Mutational analysis of an antibody Fv against toxin ParE1/3/4

The target was the bacterial toxin ParE1/3/4: MSVRGKRVVLRREAVRSIDDAVDHYLQEAGAAVALKFVAALEEAWRHLRDFPSTGALRYGAELTIPGLRFWPLNKFPYLVFYIEREDEVDVLLVLHGSRDIPASLQADA

The starting Fv, numbered sequentially along each chain, was: VH: EVQLVESGGGLVQPGGSLRLSCAASGFTLSKDYMHWVRQAPGKGLEWVAVVLSDVDFYNYADSVKGRFTISADTSKNTAYLQMNSLRAEDTAVYYCSRREDKTSDHLDYWGQGTLVTVSS VL: DIQMTQSPSSLSASVGDRVTITCRASQDTYNKLAWYQQKPGKAPKLLIYSNSKLQSGVPSRFSGSRSGTDFTLTISSLQPEDFATYYCQQVRLTSLSATFGQGTKVEIK

Co-folded model of the target and the binder:
């Protein structure tokens, strides 16, 4: 068990989804809002580093992705989808909560 | 005054390993992003990896994924690049550089670099 | 991924000339761009950040501008110490990657 929590690792599709969300806020709301979104991501990474088992287990069985959890971003309508591994937090995707979550997770598999 | 000092470069055979260090002074690693950038002889700058210093959150260039591991140890005020399965094309001067935090859009401080030579 | 294409790859100019270097991003991400100067055997040095903001200690003959996905570094009156290679660079707001242009070598006649 790590005293300092687990490394947060992003899959390629998670990186793309984050870049898309940040670009969306830069375009639609400007740099100040986009920076608040990045701050919310950074706080999510710190939380998941330390408390990876606190995310909800909603979609895992439905999508046959064992251990799939999600964590909502503070003050933004985005969810961080991840799996807790032995030594790391494996972040699969960051999606707007209004998206078709099952379709989005299947398309990126 | 902010300083970054790289160390750990040297001559290594293909398939070998090296660990580079980037010792920071004049600031404390915390919410900064530490980058490694390399430059092959006579070539341009190539981004290699980034770590968010207080989370060990990271990403890599495709050319090094699976072979290199970046990390930061805030208690030692040092960032690291573990390089495994080295290839001739990894020969370069390796720089560490700092992005102060999420509000910054640039790399404001650079070390002087450490040379890695991968040769039979 | 964003690709940065610099032009020209090299140029020769006389002291006092106006020099212009262009960097084009492969897509409009609304992220800002920095310019670096590198002299042989030395680390890169920041010149311009946020497209047009001059770093402390950099001579006012350097300036930067943006038009869409085209970014320009201008040296209004080339000096002998400006012999160097110049790189443009974007850091994504999320800090998930940094992308450099291929570089422009400025040679003084």
């Amino acid at each position: 068990m790590s005293v300092r929590g687990k490394r947060v690792v992003l899959r390629r599709e998670a990186v793309r989804s984050i870049d898309d969300a940040v670009d969306h806020y830069l375009q639609e709301a400007g740099a100040a809002v986009a920076l608040k979104f990045v701050a919310a991501l950074e706080e999510a990474w710190r939380h998941l580093r330390d408390f990876p088992s606190t995310g909800a287990l909603r979609y895992g069985a439905e999508l046959t992705i064992p251990g799939l959890r999600f964590w909502p971003l503070n003050k933004f309508p985005y969810l961080v989808f991840y799996i807790e591994r032995e030594d790391e937090v494996d972040v699969l995707l960051v999606l707007h909560g209004s998206r078709d979550i099952p379709a989005s997770l299947q398309a990126d598999a | 005054e902010v300083q970054l000092v790289e160390s750990g470069g040297g001559l290594v055979q293909p398939g070998g390993s090296l660990r580079l260090s980037c010792a920071a002074s004049g600031f404390t690693l915390s919410k900064d992003y530490m980058h490694w950038v390399r430059q092959a002889p006579g070539k341009g700058l190539e981004w290699v990896a980034v770590v968010l210093s207080d989370v060990d959150f990271y990403n890599y260039a495709d050319s090094v994924k699976g072979r290199f591991t970046i990390s930061a140890d805030t208690s030692k005020n040092t960032a690291y690049l573990q390089m495994n399965s080295l290839r001739a094309e990894d020969t370069a001067v390796y720089y560490c550089s700092r992005r102060e935090d999420k509000t910054s859009d640039h790399l404001d401080y650079w070390g002087q670099g450490t040379l890695v030579t991968v040769s039979s | 991924d964003i690709q940065m294409t610099q032009s020209p790859s090299s140029l020769s100019a006389s002291v006092g000339d106006r020099v212009t270097i262009t960097c084009r991003a492969s897509q409009d991400t609304y992220n800002k761009l920095a310019w670096y100067q590198q002299k042989p055997g030395k680390a890169p040095k920041l010149l311009i950040y946020s497209n047009s903001k001059l770093q402390s200690g950099v001579p006012s003959r350097f300036s930067g501008s943006r038009s869409g996905t085209d970014f320009t570094l201008t040296i209004s009156s080339l000096q002998p110490e400006d012999f160097a290679t110049y790189y443009c660079q974007q850091v994504r707001l999320t800090s998930l990657s940094a992308t450099f242009g291929q570089g422009t070598k400025v040679e003084i006649k």

All structures were modelled, and every statement about binding is a prediction from those models rather than a measurement.

The first mutant, heavy Y33H, scored far below the starting design. Tyr33, in CDR-H1, had hydrogen-bonded to target Glu42, and the shorter histidine may not have reached it. No reliable complex emerged to confirm this.

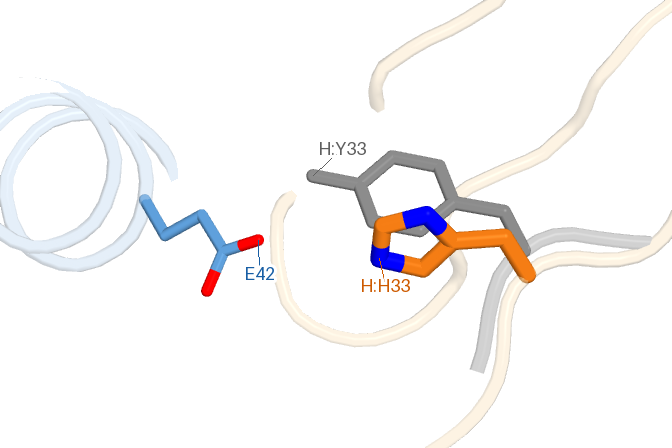
Heavy Y33H overlaid on the earlier pose beside target Glu42, with the old side chain gray, the new one orange and target residues blue. Dashes in these pictures mark polar contacts in a single prediction; the text counts only contacts that most of the models share.

Heavy N59M/light R92H was also a much poorer predicted binder, and its placement was uncertain. Heavy Asn59 had only grazed target Val15, whereas light Arg92, in CDR-L3, had formed salt bridges with target Asp19 and Asp23. A mostly neutral histidine would replace these poorly, although the two mutations were not separated.

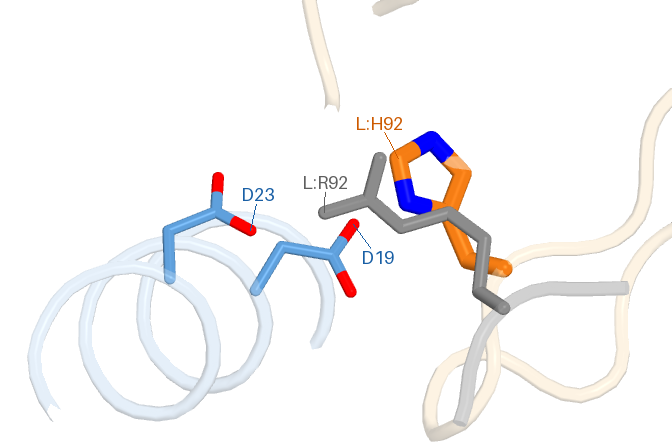
Light R92H with target Asp19 and Asp23.

With heavy Y58N/N59F, the modelled interface improved greatly. In CDR-H2, Phe59 packed against target Leu10, Arg12 and Val15. Asn58 gave up the tyrosine's packing on target Arg7 and Val9 but made backbone-to-backbone hydrogen bonds with Val8 and Leu10, and heavy Tyr60 now met Val9. Strand pairing and a better-covered hydrophobic patch apparently outweighed a lost hydrogen bond from light Thr94 to target Asp19. This mutant became the current lead.

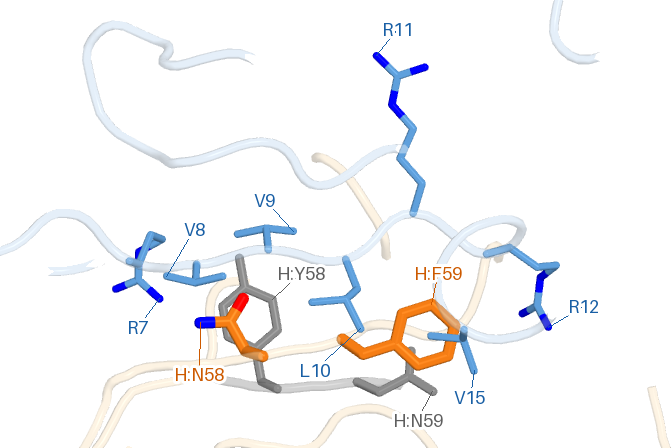
Heavy Y58N/N59F with target residues Arg7 through Arg12 and Val15.

Heavy D56N/N58Y outperformed that lead in silico and replaced it. Asn56 gave up the aspartate's salt bridge with target Arg7, but hydrogen-bonded to the backbone of Arg4, Gly5 and Lys6 and added packing on Val3 and Arg49. An amide can donate hydrogen bonds as well as accept them, which may suit this loop. The restored Tyr58 kept the strand pairing, regained its packing and hydrogen-bonded to Arg7. Light Asn31 also gained a hydrogen bond to target Asp23.

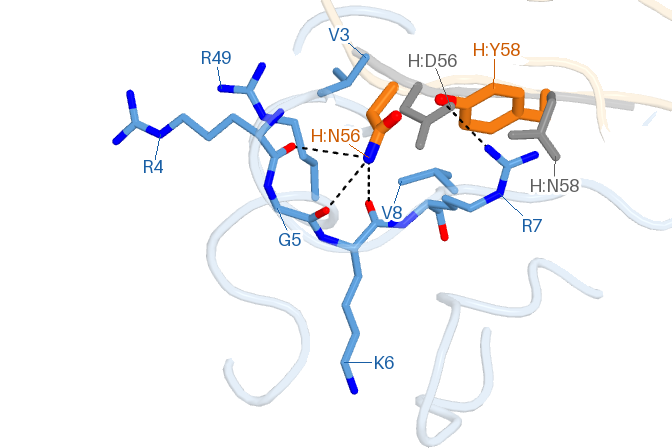
Heavy D56N/N58Y with target residues Val3 through Val8 and Arg49.

Heavy V55E was predicted to bind far worse than the current lead. Val55 had rested against target Trp45 and Arg46. Despite the nearby arginines, the glutamate formed no salt bridge and only brushed Arg49, while heavy Asn56 lost its hydrogen bonds to target Gly5, Lys6 and Val8. The site seemed to need compact packing more than an opposite charge.

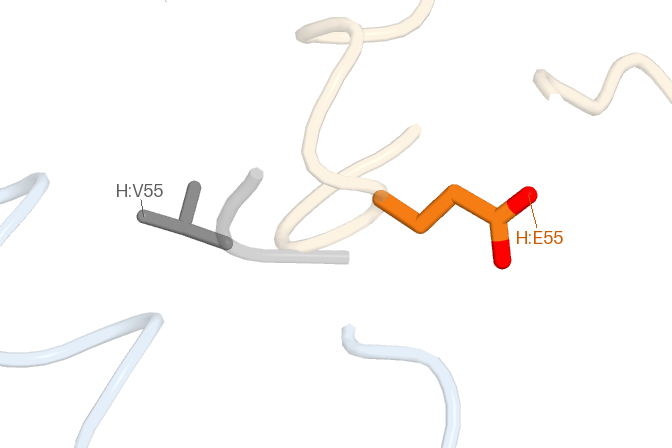
Heavy V55E with the earlier binder overlaid on the new pose, where no target residue lies near enough to be drawn.

Heavy F59V/light Y30L underperformed by a wide margin in silico. Heavy Val59 retained target Val15 but no longer reached Leu10 or Arg12. In CDR-L1, Leu30 still packed on target Leu26 and Gln27 but lacked the tyrosine's hydrogen bond to Gln27. Heavy Asn56 again lost part of its hold on the target loop, and small gains elsewhere did not compensate.

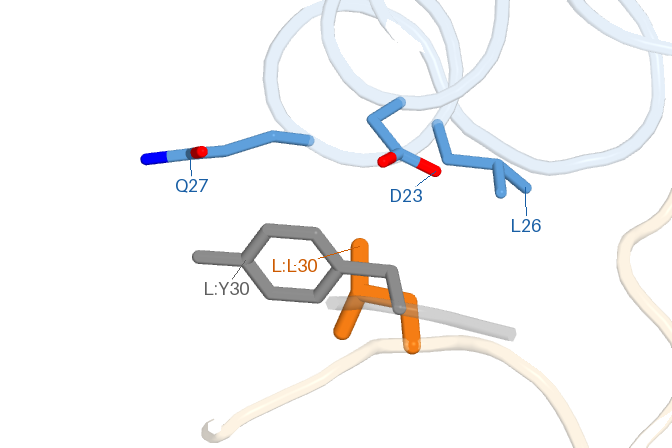
Light Y30L with target Asp23, Leu26 and Gln27.

Heavy F57V/light R92Y scored below the current lead. Heavy Val57 kept the phenylalanine's contacts with target Leu10 and Trp45 and added Val8. Light Tyr92 still lay against target Asp19 but could not form either salt bridge. The missing charge was a plausible cause, though heavy Asn56 also lost contacts.

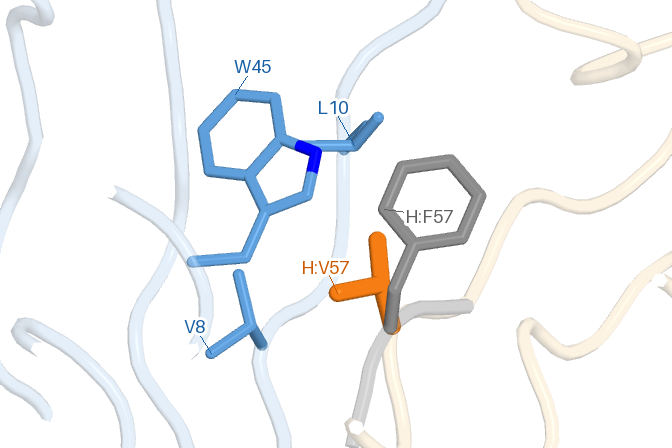
Heavy F57V with target Val8, Leu10 and Trp45.

For heavy Y58E/light L96W, the modelled interface deteriorated sharply. Heavy Glu58 gained a salt bridge with target Arg7 but lost the packing on Val9 and the backbone pairing with Leu10. In CDR-L3, Trp96 contacted target Leu10 and Trp45 instead of the leucine's partners, Val15 and Ile18. Heavy Phe59 lost Leu10 and Arg12, suggesting that the bulky indole may have crowded their shared patch.

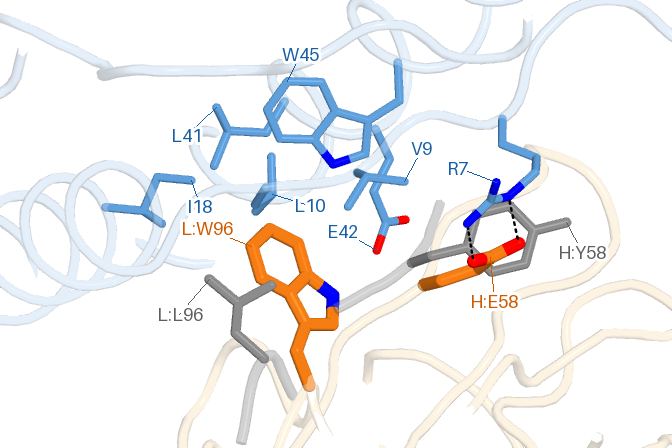
Heavy Y58E/light L96W with target Arg7, Val9, Leu10, Ile18, Leu41, Glu42 and Trp45.

Light L93Y scored level with the current lead and was not carried forward. The tyrosine kept the leucine's packing on target Leu26 and Leu35 while losing Val22. This helical surface apparently accommodated a ring without benefiting from it.

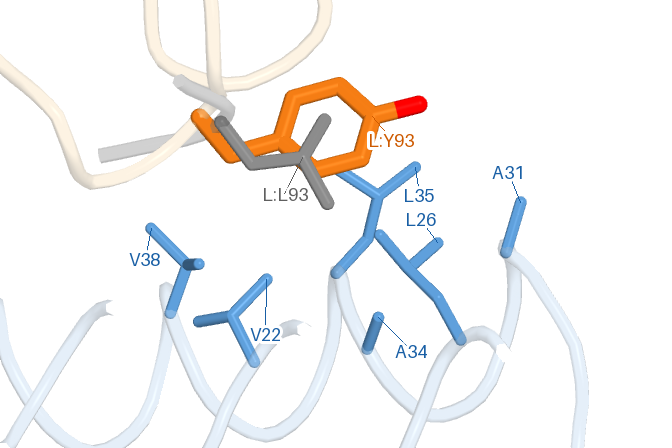
Light L93Y with target Val22, Leu26, Ala31, Ala34, Leu35 and Val38.

Heavy Y33W/light L93F was a far poorer predicted binder and gave no dependable binding mode. Tryptophan removed the hydroxyl with which heavy Tyr33 could hydrogen-bond to target Glu42. Because light position 93 had tolerated an aromatic residue and heavy position 33 had not tolerated histidine, Y33W was the likelier cause.

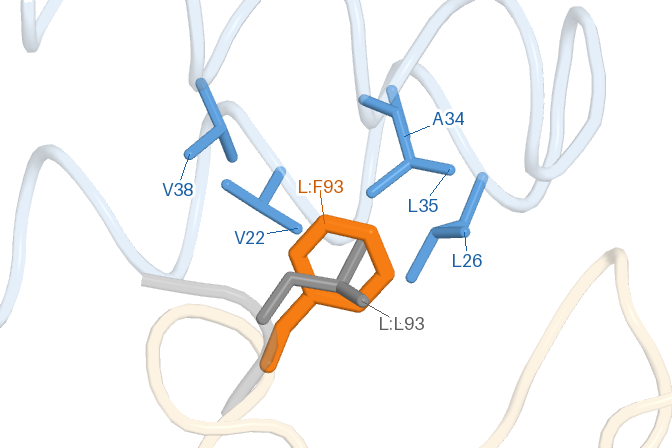
Light L93F with target Val22, Leu26, Ala34, Leu35 and Val38.

Heavy F57L was predicted to bind better and became the current lead. Leucine preserved the packing on target Leu10 and Trp45 and added Val8, perhaps because a branched aliphatic chain fitted there more easily than a flat ring. Valine had done likewise, but alongside the loss of light Arg92. Heavy framework residues Asp73 and Thr74 also reached target Ser2, while light Tyr30 lost its hydrogen bond to target Gln27.

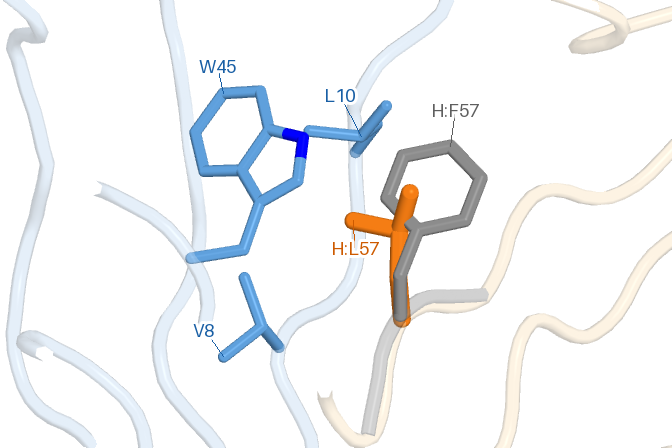
Heavy F57L with target Val8, Leu10 and Trp45.

Light L96I left predicted binding essentially unchanged, so leucine was retained. The similarly sized isoleucine covered the same target residues, Leu10, Val15 and Ile18. The heavy framework contacts with target Ser2 disappeared, while light Thr29 and Thr94 gained packing on target Asp23 and Asp19.

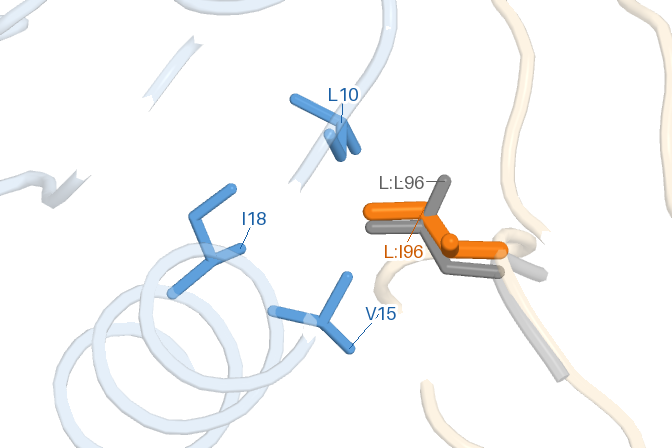
Light L96I with target Leu10, Val15 and Ile18.

Heavy L52V/V55T performed on a par with the current lead in silico and was not adopted. The shorter Val52 lost the leucine's contact with target Glu42. Thr55, close to valine in shape, kept target Trp45 and Arg46 and also touched Glu42, possibly offsetting that loss.

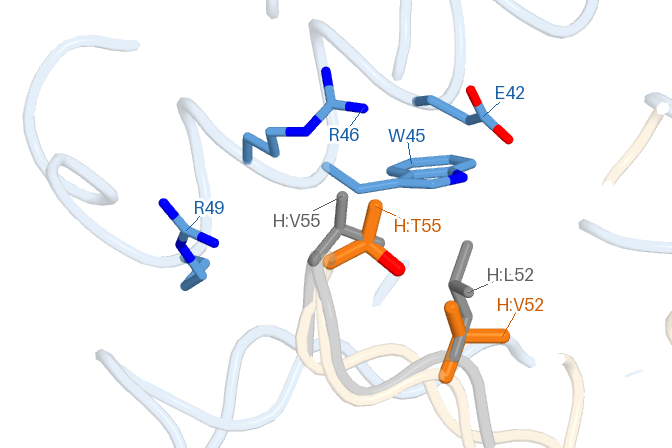
Heavy L52V/V55T with target Glu42, Trp45, Arg46 and Arg49.

Heavy V55A/light L96N scored far below the current lead, and the model could not place it with confidence. Alanine offered less surface to target Trp45 and Arg46, and asparagine put a polar group where leucine had met target Leu10, Val15 and Ile18. Either change could have been responsible.

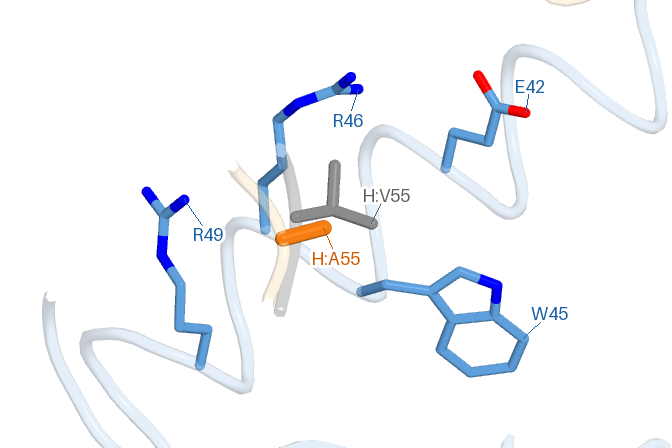
Heavy V55A with target Glu42, Trp45, Arg46 and Arg49.

Heavy F59H was neither a better nor a poorer predicted binder, and phenylalanine stayed. Histidine kept the packing on target Leu10 and Val15, lost Arg12 and added a hydrogen bond to the Leu10 backbone. A smaller, polar ring thus appeared sufficient. The framework contacts with target Ser2 again vanished without an evident penalty.

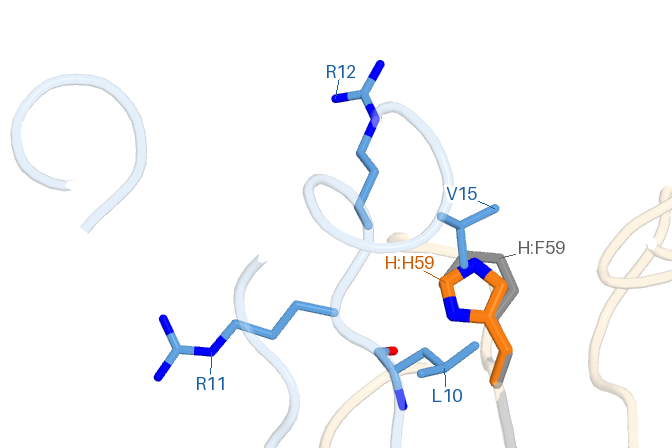
Heavy F59H with target Leu10, Arg11, Arg12 and Val15.

Heavy N56Q/K102V markedly underperformed in silico. Gln56, only one methylene longer than asparagine, lost all of its hydrogen bonds to the target backbone and kept only the packing on Arg7. In CDR-H3, Val102 touched target Val38 and Glu42 but could not replace the lysine's salt bridge with Glu42. Framework contacts with target Ser2 and Arg7 were also lost, and the damage could not be assigned to one mutation.

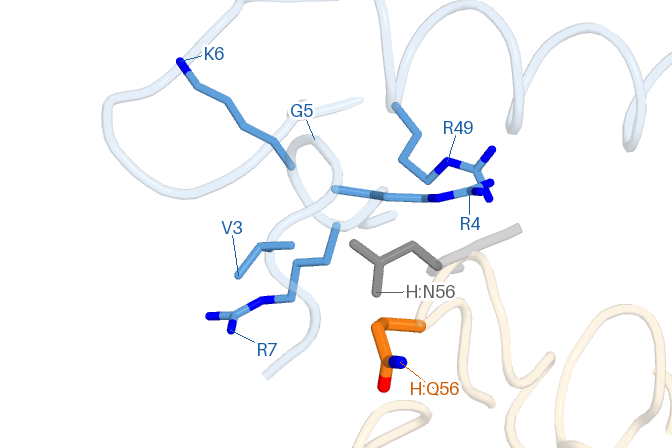
Heavy N56Q with target residues Val3 through Arg7 and Arg49.

Heavy F59S/light R92D was predicted to bind much worse, with no well-defined complex. Serine removed the ring that had covered target Leu10, Arg12 and Val15. Light Asp92 would have brought a negative charge toward target Asp19 and Asp23, probably turning attraction into repulsion.

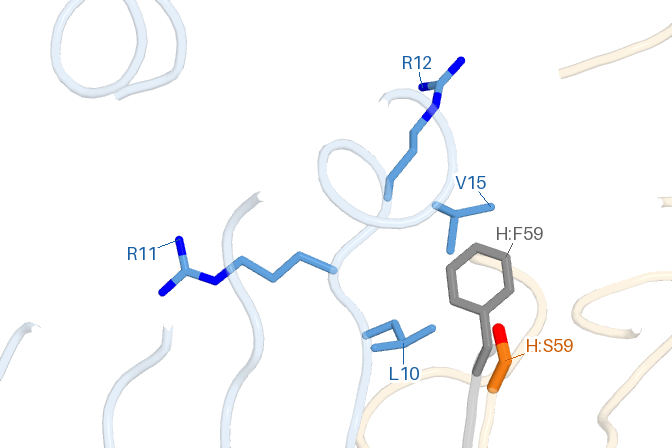
Heavy F59S with target Leu10, Arg11, Arg12 and Val15.

The best design overall was the lead obtained with heavy F57L. It carried heavy D56N/F57L/N59F, with Tyr58 restored and the light chain unchanged. It had a confidently modelled interface and was a far better predicted binder than the starting Fv: VH: EVQLVESGGGLVQPGGSLRLSCAASGFTLSKDYMHWVRQAPGKGLEWVAVVLSDVNLYFYADSVKGRFTISADTSKNTAYLQMNSLRAEDTAVYYCSRREDKTSDHLDYWGQGTLVTVSS VL: DIQMTQSPSSLSASVGDRVTITCRASQDTYNKLAWYQQKPGKAPKLLIYSNSKLQSGVPSRFSGSRSGTDFTLTISSLQPEDFATYYCQQVRLTSLSATFGQGTKVEIK

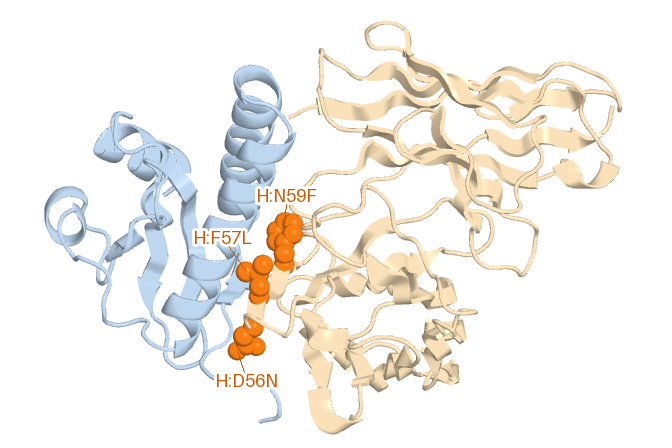
The final complex, with the target pale blue, the binder pale orange and side chains that differ from the start shown as orange spheres.

Taken together, the predictions favored a CDR-H2 that paired its backbone with the target strand at Val8 and Leu10. On the heavy chain, they favored a compact, uncharged valine or threonine at 55 against target Trp45 and Arg46, and asparagine at 56 for the backbone of the Arg4 to Lys6 loop. Leucine suited 57 between target Val8, Leu10 and Trp45, tyrosine suited 58 over Arg7 and Val9, and a phenylalanine or histidine ring suited 59 over Leu10 and Val15. Target Glu42 was best served by heavy Tyr33 and Lys102.

On the light chain, the predictions favored arginine at 92 opposite target Asp19 and Asp23, leucine or tyrosine at 93 against Leu26 and Leu35, and leucine or isoleucine at 96 against Leu10, Val15 and Ile18.

The clearest changes to avoid, each modelled alone, were histidine at heavy 33 and glutamate at heavy 55. Paired mutations also argued, less directly, against removing the positive charge at light 92 or heavy 102, lengthening heavy 56, shrinking heavy 55, losing the ring at heavy 59, and placing a bulky or polar residue at light 96. Although the target's N-terminal segment was rich in arginine, the models favored backbone hydrogen bonds and close packing there over acidic side chains at heavy 56 and 58.